The starting design was a 63-residue minibinder set against 1,4-dihydroxy-2-naphthoyl-CoA synthase.

Target: MIYPDETMLYAPVEWHDCSEGYTDIRYEKSTDGIAKITINRPQVRNAFRPLTVKEMIQALADARYDDNVGVIILTGEGDKAFCAGGDQKVRGDYGGYQDDSGVHHLNVLDFQRQIRTCPKPVVAMVAGYSIGGGHVLHMMCDLTIAAENAIFGQTGPKVGSFDGGWGASYMARIVGQKKAREIWFLCRQYDAQQALDMGLVNTVVPLADLEKETVRWCREMLQNSPMALRCLKAALNADCDGQAGLQELAGNATMLFYMTEEGQEGRNAFNQKRQPDFSKFKRNP

Starting binder: GYYVIVYRDRKEPNEIKLYVAPDDESKFDEVSAKFEELEENGDQFIELFIEDEEEVEYLKRII

The binder's first helix lay against the target loop carrying Arg41, Gln43, Val44 and Arg45. Its third strand ran alongside target Ala84 through Gln88, and its second helix reached target Val90 and Arg91. All structures and binding effects described here were computed, and experiments might show something different.

## Trial 1: Ser32→Asp

Ser32, in the binder's first helix, rested against target Gln43. Aspartate was expected to reduce affinity greatly. The variant could not be placed reliably, and the serine's modest contact did not explain so large a loss.

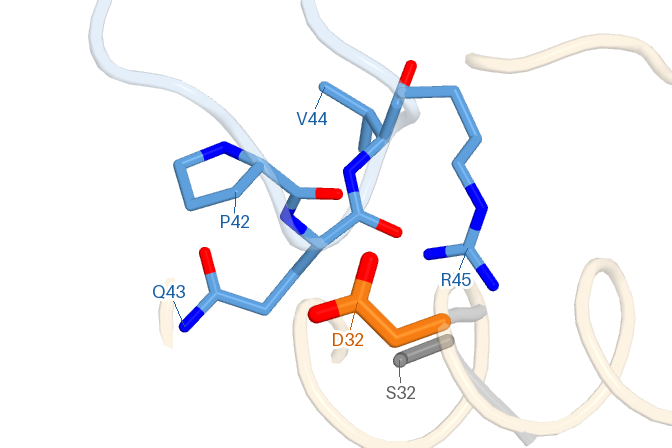
Ser32→Asp overlaid on the earlier pose near target Gln43 and Arg45, with the old side chain gray, the new orange and target residues blue. Here and below, any dashes link polar atoms that lie close in one sampled model; only those that persist from model to model count as bonds in the text.

## Trial 2: Glu39→Gln

On the same helix, Glu39 formed a salt bridge with target Arg45 and touched target Tyr129. The glutamine variant was a far poorer predicted binder, with no dependable placement. Glutamine preserves size but removes charge, suggesting that the charge mattered.

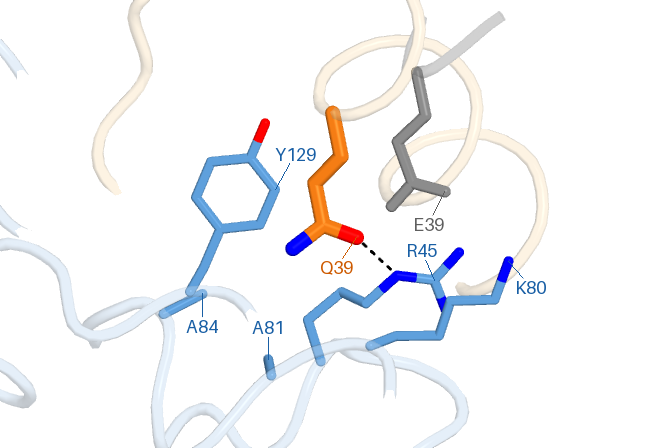
Glu39→Gln near target Arg45, Lys80 and Tyr129.

## Trial 3: Glu51→Met

Glu51, in the binder's third strand, only grazed target Pro50, Asp87 and Lys89. Predicted binding improved, and this variant became the current lead.

Methionine lay against target Gln88, and the binder shifted. Its Glu36 and Glu39 gained salt bridges to target Arg45 and Lys80, respectively, while its Asp23 lost one to target Arg41. Either the new packing or the repositioning could have accounted for the gain.

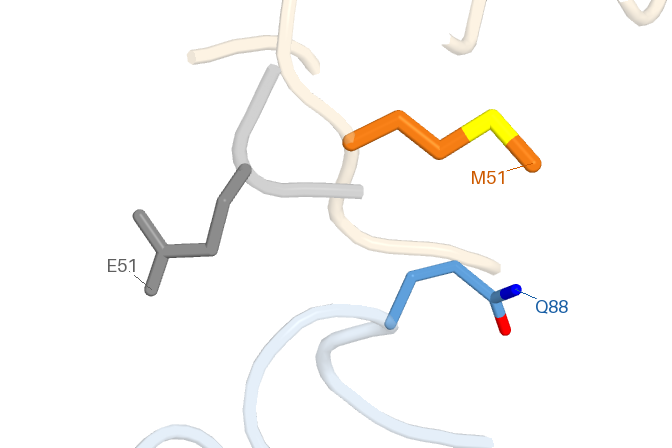
Glu51→Met beside target Gln88, with the old binder overlaid on the new pose.

## Trial 4: Leu48→Asn

In the current lead's third strand, Leu48 touched target Val44 and made backbone hydrogen bonds with target Ala84 and Gly86. The variant was predicted to bind more weakly. Asparagine hydrogen-bonded to the Val44 backbone and kept the Ala84 bond, but lost that to Gly86. A polar contact apparently could not replace nonpolar packing and full strand pairing.

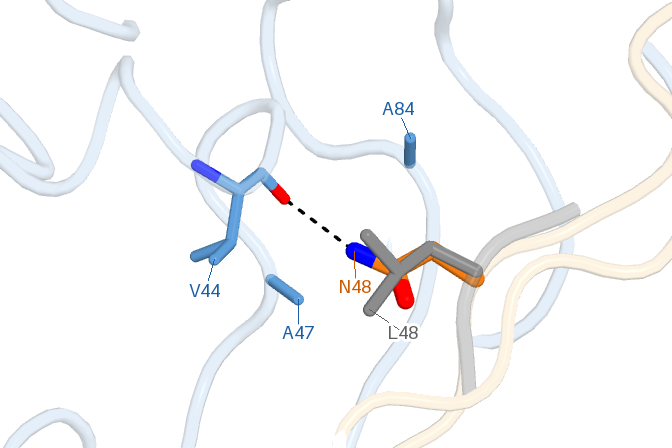
Leu48→Asn among target Val44, Ala47 and Ala84.

## Trial 5: Phe28→Gln + Phe35→Asn + Ile50→Val

The two first-helix phenylalanines together covered target Gln43, Val44 and Arg45, while binder Ile50 paired its backbone with target Gly86 and Gln88. Predicted binding was sharply reduced, and no credible complex emerged. Stripping two aromatic rings from Val44 was a plausible cause, though no edit was isolated.

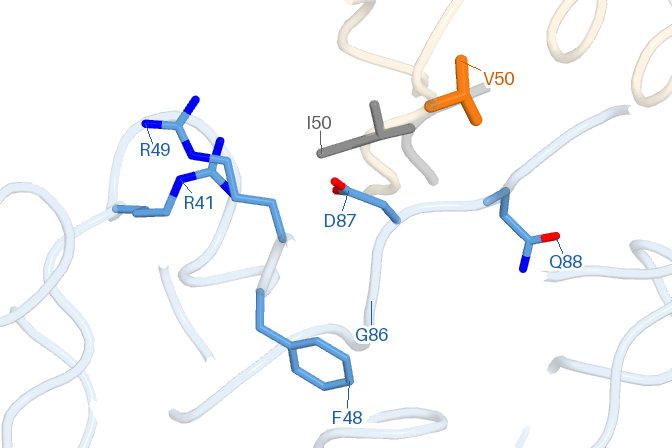
Ile50→Val near target Arg49, Gly86 and Gln88.

## Trial 6: Asp52→Glu

Asp52, in a binder loop, formed a salt bridge with target Lys89. Predicted binding was essentially unchanged, and the edit was not kept. The longer glutamate found no lasting partner, so the bridge probably contributed little.

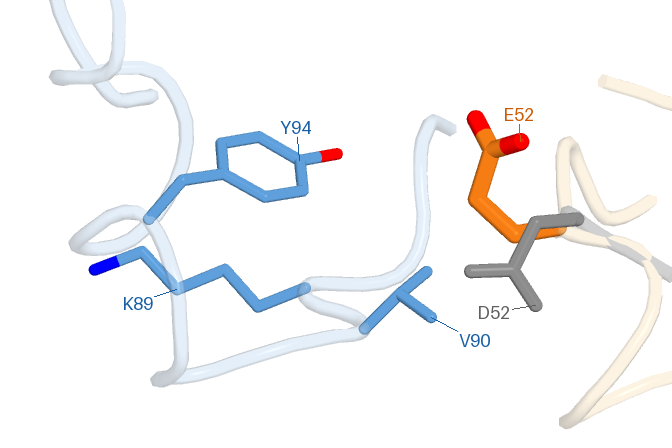
Asp52→Glu near target Lys89, Val90 and Tyr94.

## Trial 7: Ile50→Pro

Besides its backbone bonds, binder Ile50 leaned on target Gly86 and Asp87. Proline made the design less likely to bind, by the model. That packing survived, but both hydrogen bonds vanished, as did the one from binder Leu48 to target Gly86. Proline has no amide hydrogen and probably disrupted the strand pairing, a cost that new salt bridges from binder Glu55 did not offset.

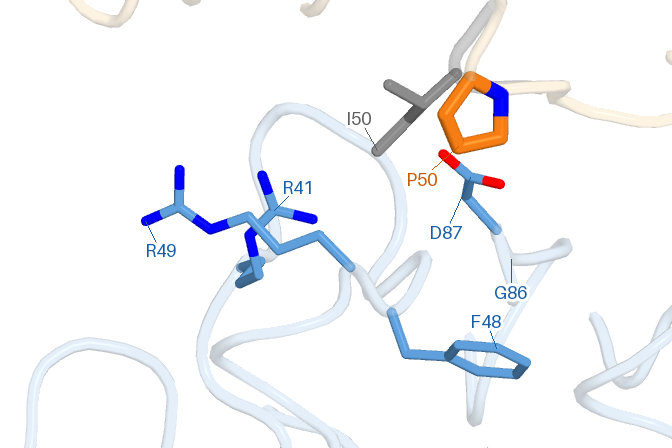
Ile50→Pro near target Gly86 and Asp87.

## Trial 8: Phe35→Leu + Phe45→Tyr + Asp52→Tyr

Binder Phe35 covered target Val44 and Arg45, and binder Asp52 paired with target Lys89. Phe45, in the third strand, touched target Ala84 and Tyr129, its backbone bonding to target Gln189. The combination was a poorer predicted binder.

Leu35 retained its neighbors, Tyr45 kept only Tyr129, and Tyr52 merely brushed target Gln98. The binder shifted, losing salt bridges from its Glu36 and Glu39 while gaining others from its Asp23. This rearrangement may have been costly, but could not be traced to one edit.

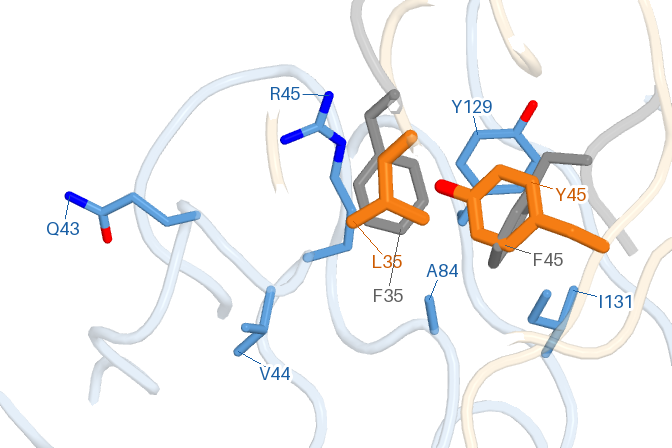
Phe35→Leu + Phe45→Tyr near target Val44, Arg45, Ala84 and Tyr129.

## Trial 9: Phe35→Asp + Glu47→Ser + Ile50→Val

Glu47, in the third strand, contacted target Gly85 and Ile131, hydrogen-bonded to target Thr155 and paired with target Arg91. Binder Phe35 and Ile50 met the target's Val44 loop and Gly86 strand, respectively. The edits were expected to reduce affinity severely, and the binder's position became uncertain. Losing an aromatic contact and a well-connected glutamate together may have been responsible.

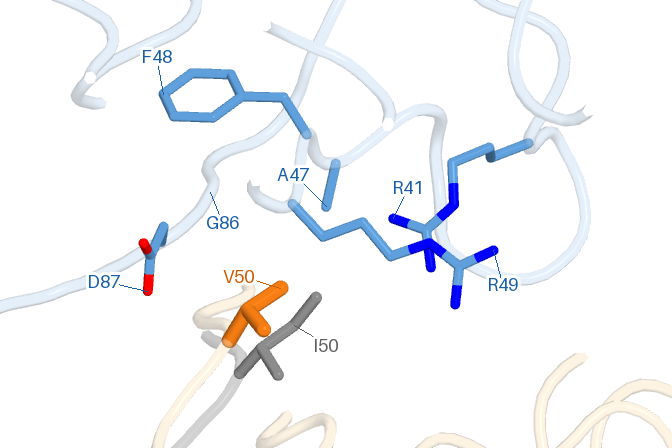
Ile50→Val near target Phe48, Arg49, Gly86 and Asp87.

## Trial 10: Ile16→Val

Ile16, in a binder loop, lay against target Lys158. Valine reduced predicted binding. Shorter by one carbon, it scarcely reached the lysine, suggesting that packing here depended on side-chain length.

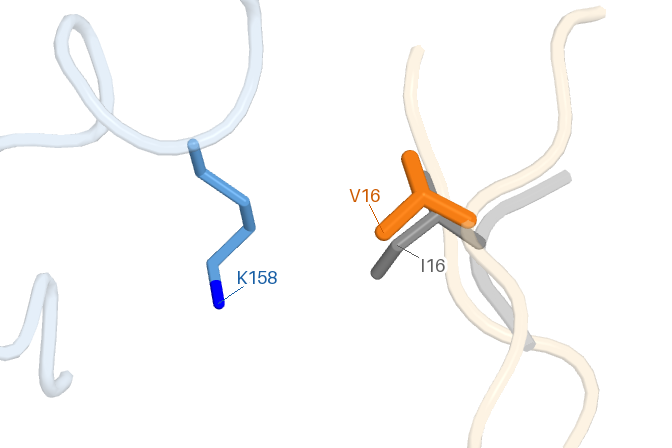
Ile16→Val beside target Lys158.

## Trial 11: Leu48→Ile

Binder Leu48 touched target Val44 while its backbone paired with target Ala84 and Gly86. The isoleucine variant was predicted to bind more tightly and became the current lead. It preserved those interactions and added packing against Ala84. Still nonpolar but branched nearer the backbone, isoleucine probably suited both the strand and the available space.

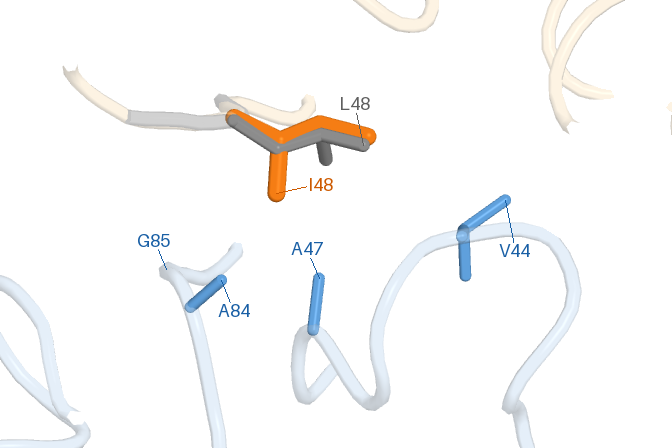
Leu48→Ile among target Val44, Ala47, Ala84 and Gly85.

## Trial 12: Phe28→Glu + Ser32→Asp + Tyr58→Arg

Binder Phe28 touched target Gln43 and Val44, and binder Ser32 also met Gln43. Tyr58, in the second helix, had no persistent target contact. Together the edits were expected to enhance affinity, and all were carried into the current lead.

Glu28 and Asp32 formed salt bridges with target Arg41 and Arg45, respectively. Asp32 also made a backbone bond with target Gln43, and Arg58 hydrogen-bonded to target Tyr94. Charge complementarity plausibly helped, although credit could not be divided. Ser32→Asp alone had fared very badly in the starting design, so its effect apparently depended on the surrounding sequence or pose.

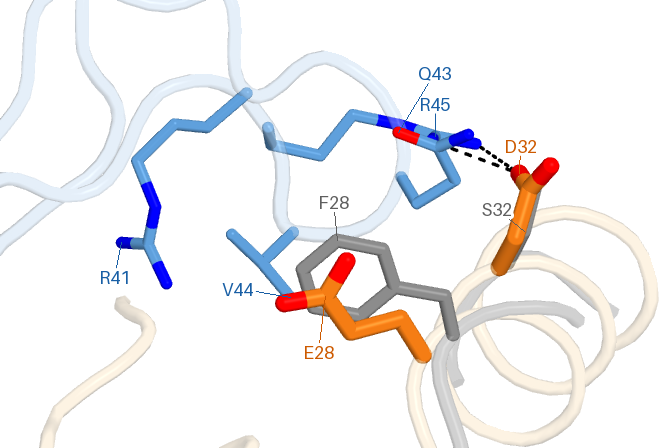
Phe28→Glu + Ser32→Asp against target Arg41, Gln43, Val44 and Arg45.

## Trial 13: Tyr3→Ser + Glu39→Phe + Glu47→Thr

Tyr3, in the binder's first strand, hydrogen-bonded to target Arg41 and touched target Val44. Binder Glu39 and Glu47 paired with target Lys80 and Arg91. By the model, the variant was less likely to bind.

Ser3 hardly reached Val44, Phe39 found no steady partner, and Thr47 touched target Thr155 and bonded to the backbone of target Ala84. The lost salt bridges and tyrosine contacts may all have contributed.

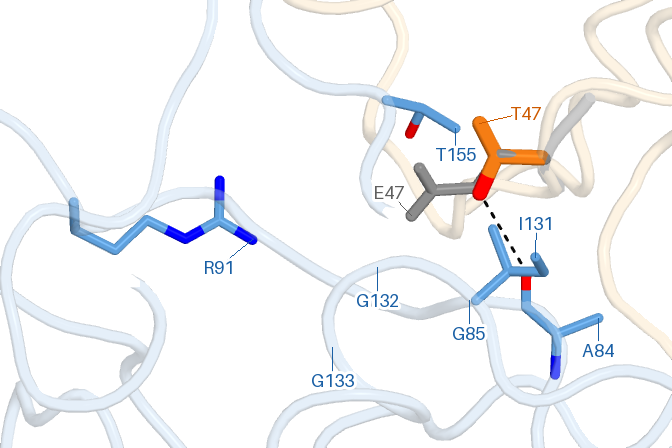
Glu47→Thr near target Ala84, Arg91, Ile131 and Thr155.

## Trial 14: Ile62→Phe

Ile62, in the binder's second helix, rested on target Val159. Predicted binding stayed about the same, and isoleucine was retained. The ring additionally reached target Gly160, but the extra contact seemed to bring no net benefit.

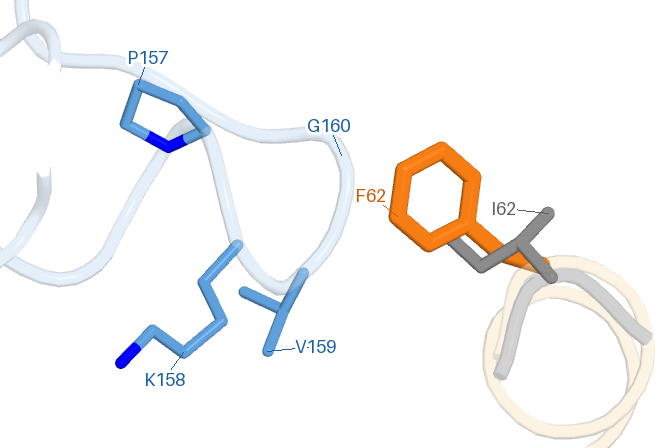
Ile62→Phe beside target Val159 and Gly160.

## Trial 15: Asp32→His

Binder Asp32 engaged target Gln43 and formed a salt bridge with target Arg45. Histidine left predicted affinity largely unchanged, so the current lead stood. It kept the backbone bond to Gln43 and made further hydrogen bonds to both residues, perhaps compensating for the lost bridge.

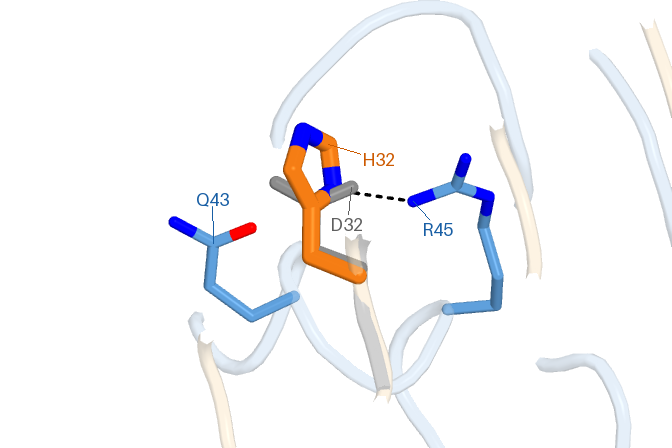
Asp32→His beside target Gln43 and Arg45.

## The resulting design

The best design came from trial 12 and carried Phe28→Glu + Ser32→Asp + Leu48→Ile + Glu51→Met + Tyr58→Arg. It was a far better predicted binder than the start, with a confidently modelled interface.

Final binder: GYYVIVYRDRKEPNEIKLYVAPDDESKEDEVDAKFEELEENGDQFIEIFIMDEEEVERLKRII

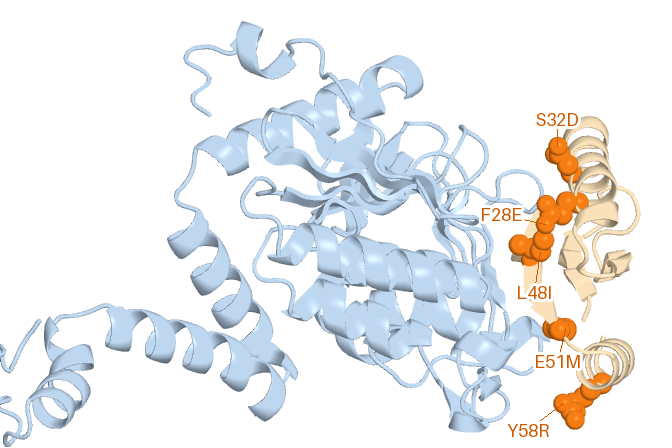
The final complex, with the target pale blue, the binder pale orange and side chains changed from the start as orange spheres.

The predictions favored a binder strand whose positions 48 and 50 paired with the backbone of target Ala84, Gly86 and Gln88. Isoleucine suited both positions, flanked by Phe45, Glu47 and Met51. Along the binder's first helix, the favored design placed acids at 28, 32, 36 and 39 opposite target Arg41, Arg45 and Lys80, although histidine also served at 32. Binder Phe35 covered target Val44, binder Ile16 reached target Lys158, and binder Arg58 met target Tyr94. Binder positions 52 and 62 tolerated chemically similar replacements.

The predictions disfavored proline at binder position 50, a polar amide at 48, a shorter side chain at 16, loss of charge at 39, and combinations that replaced Phe35 or Glu47.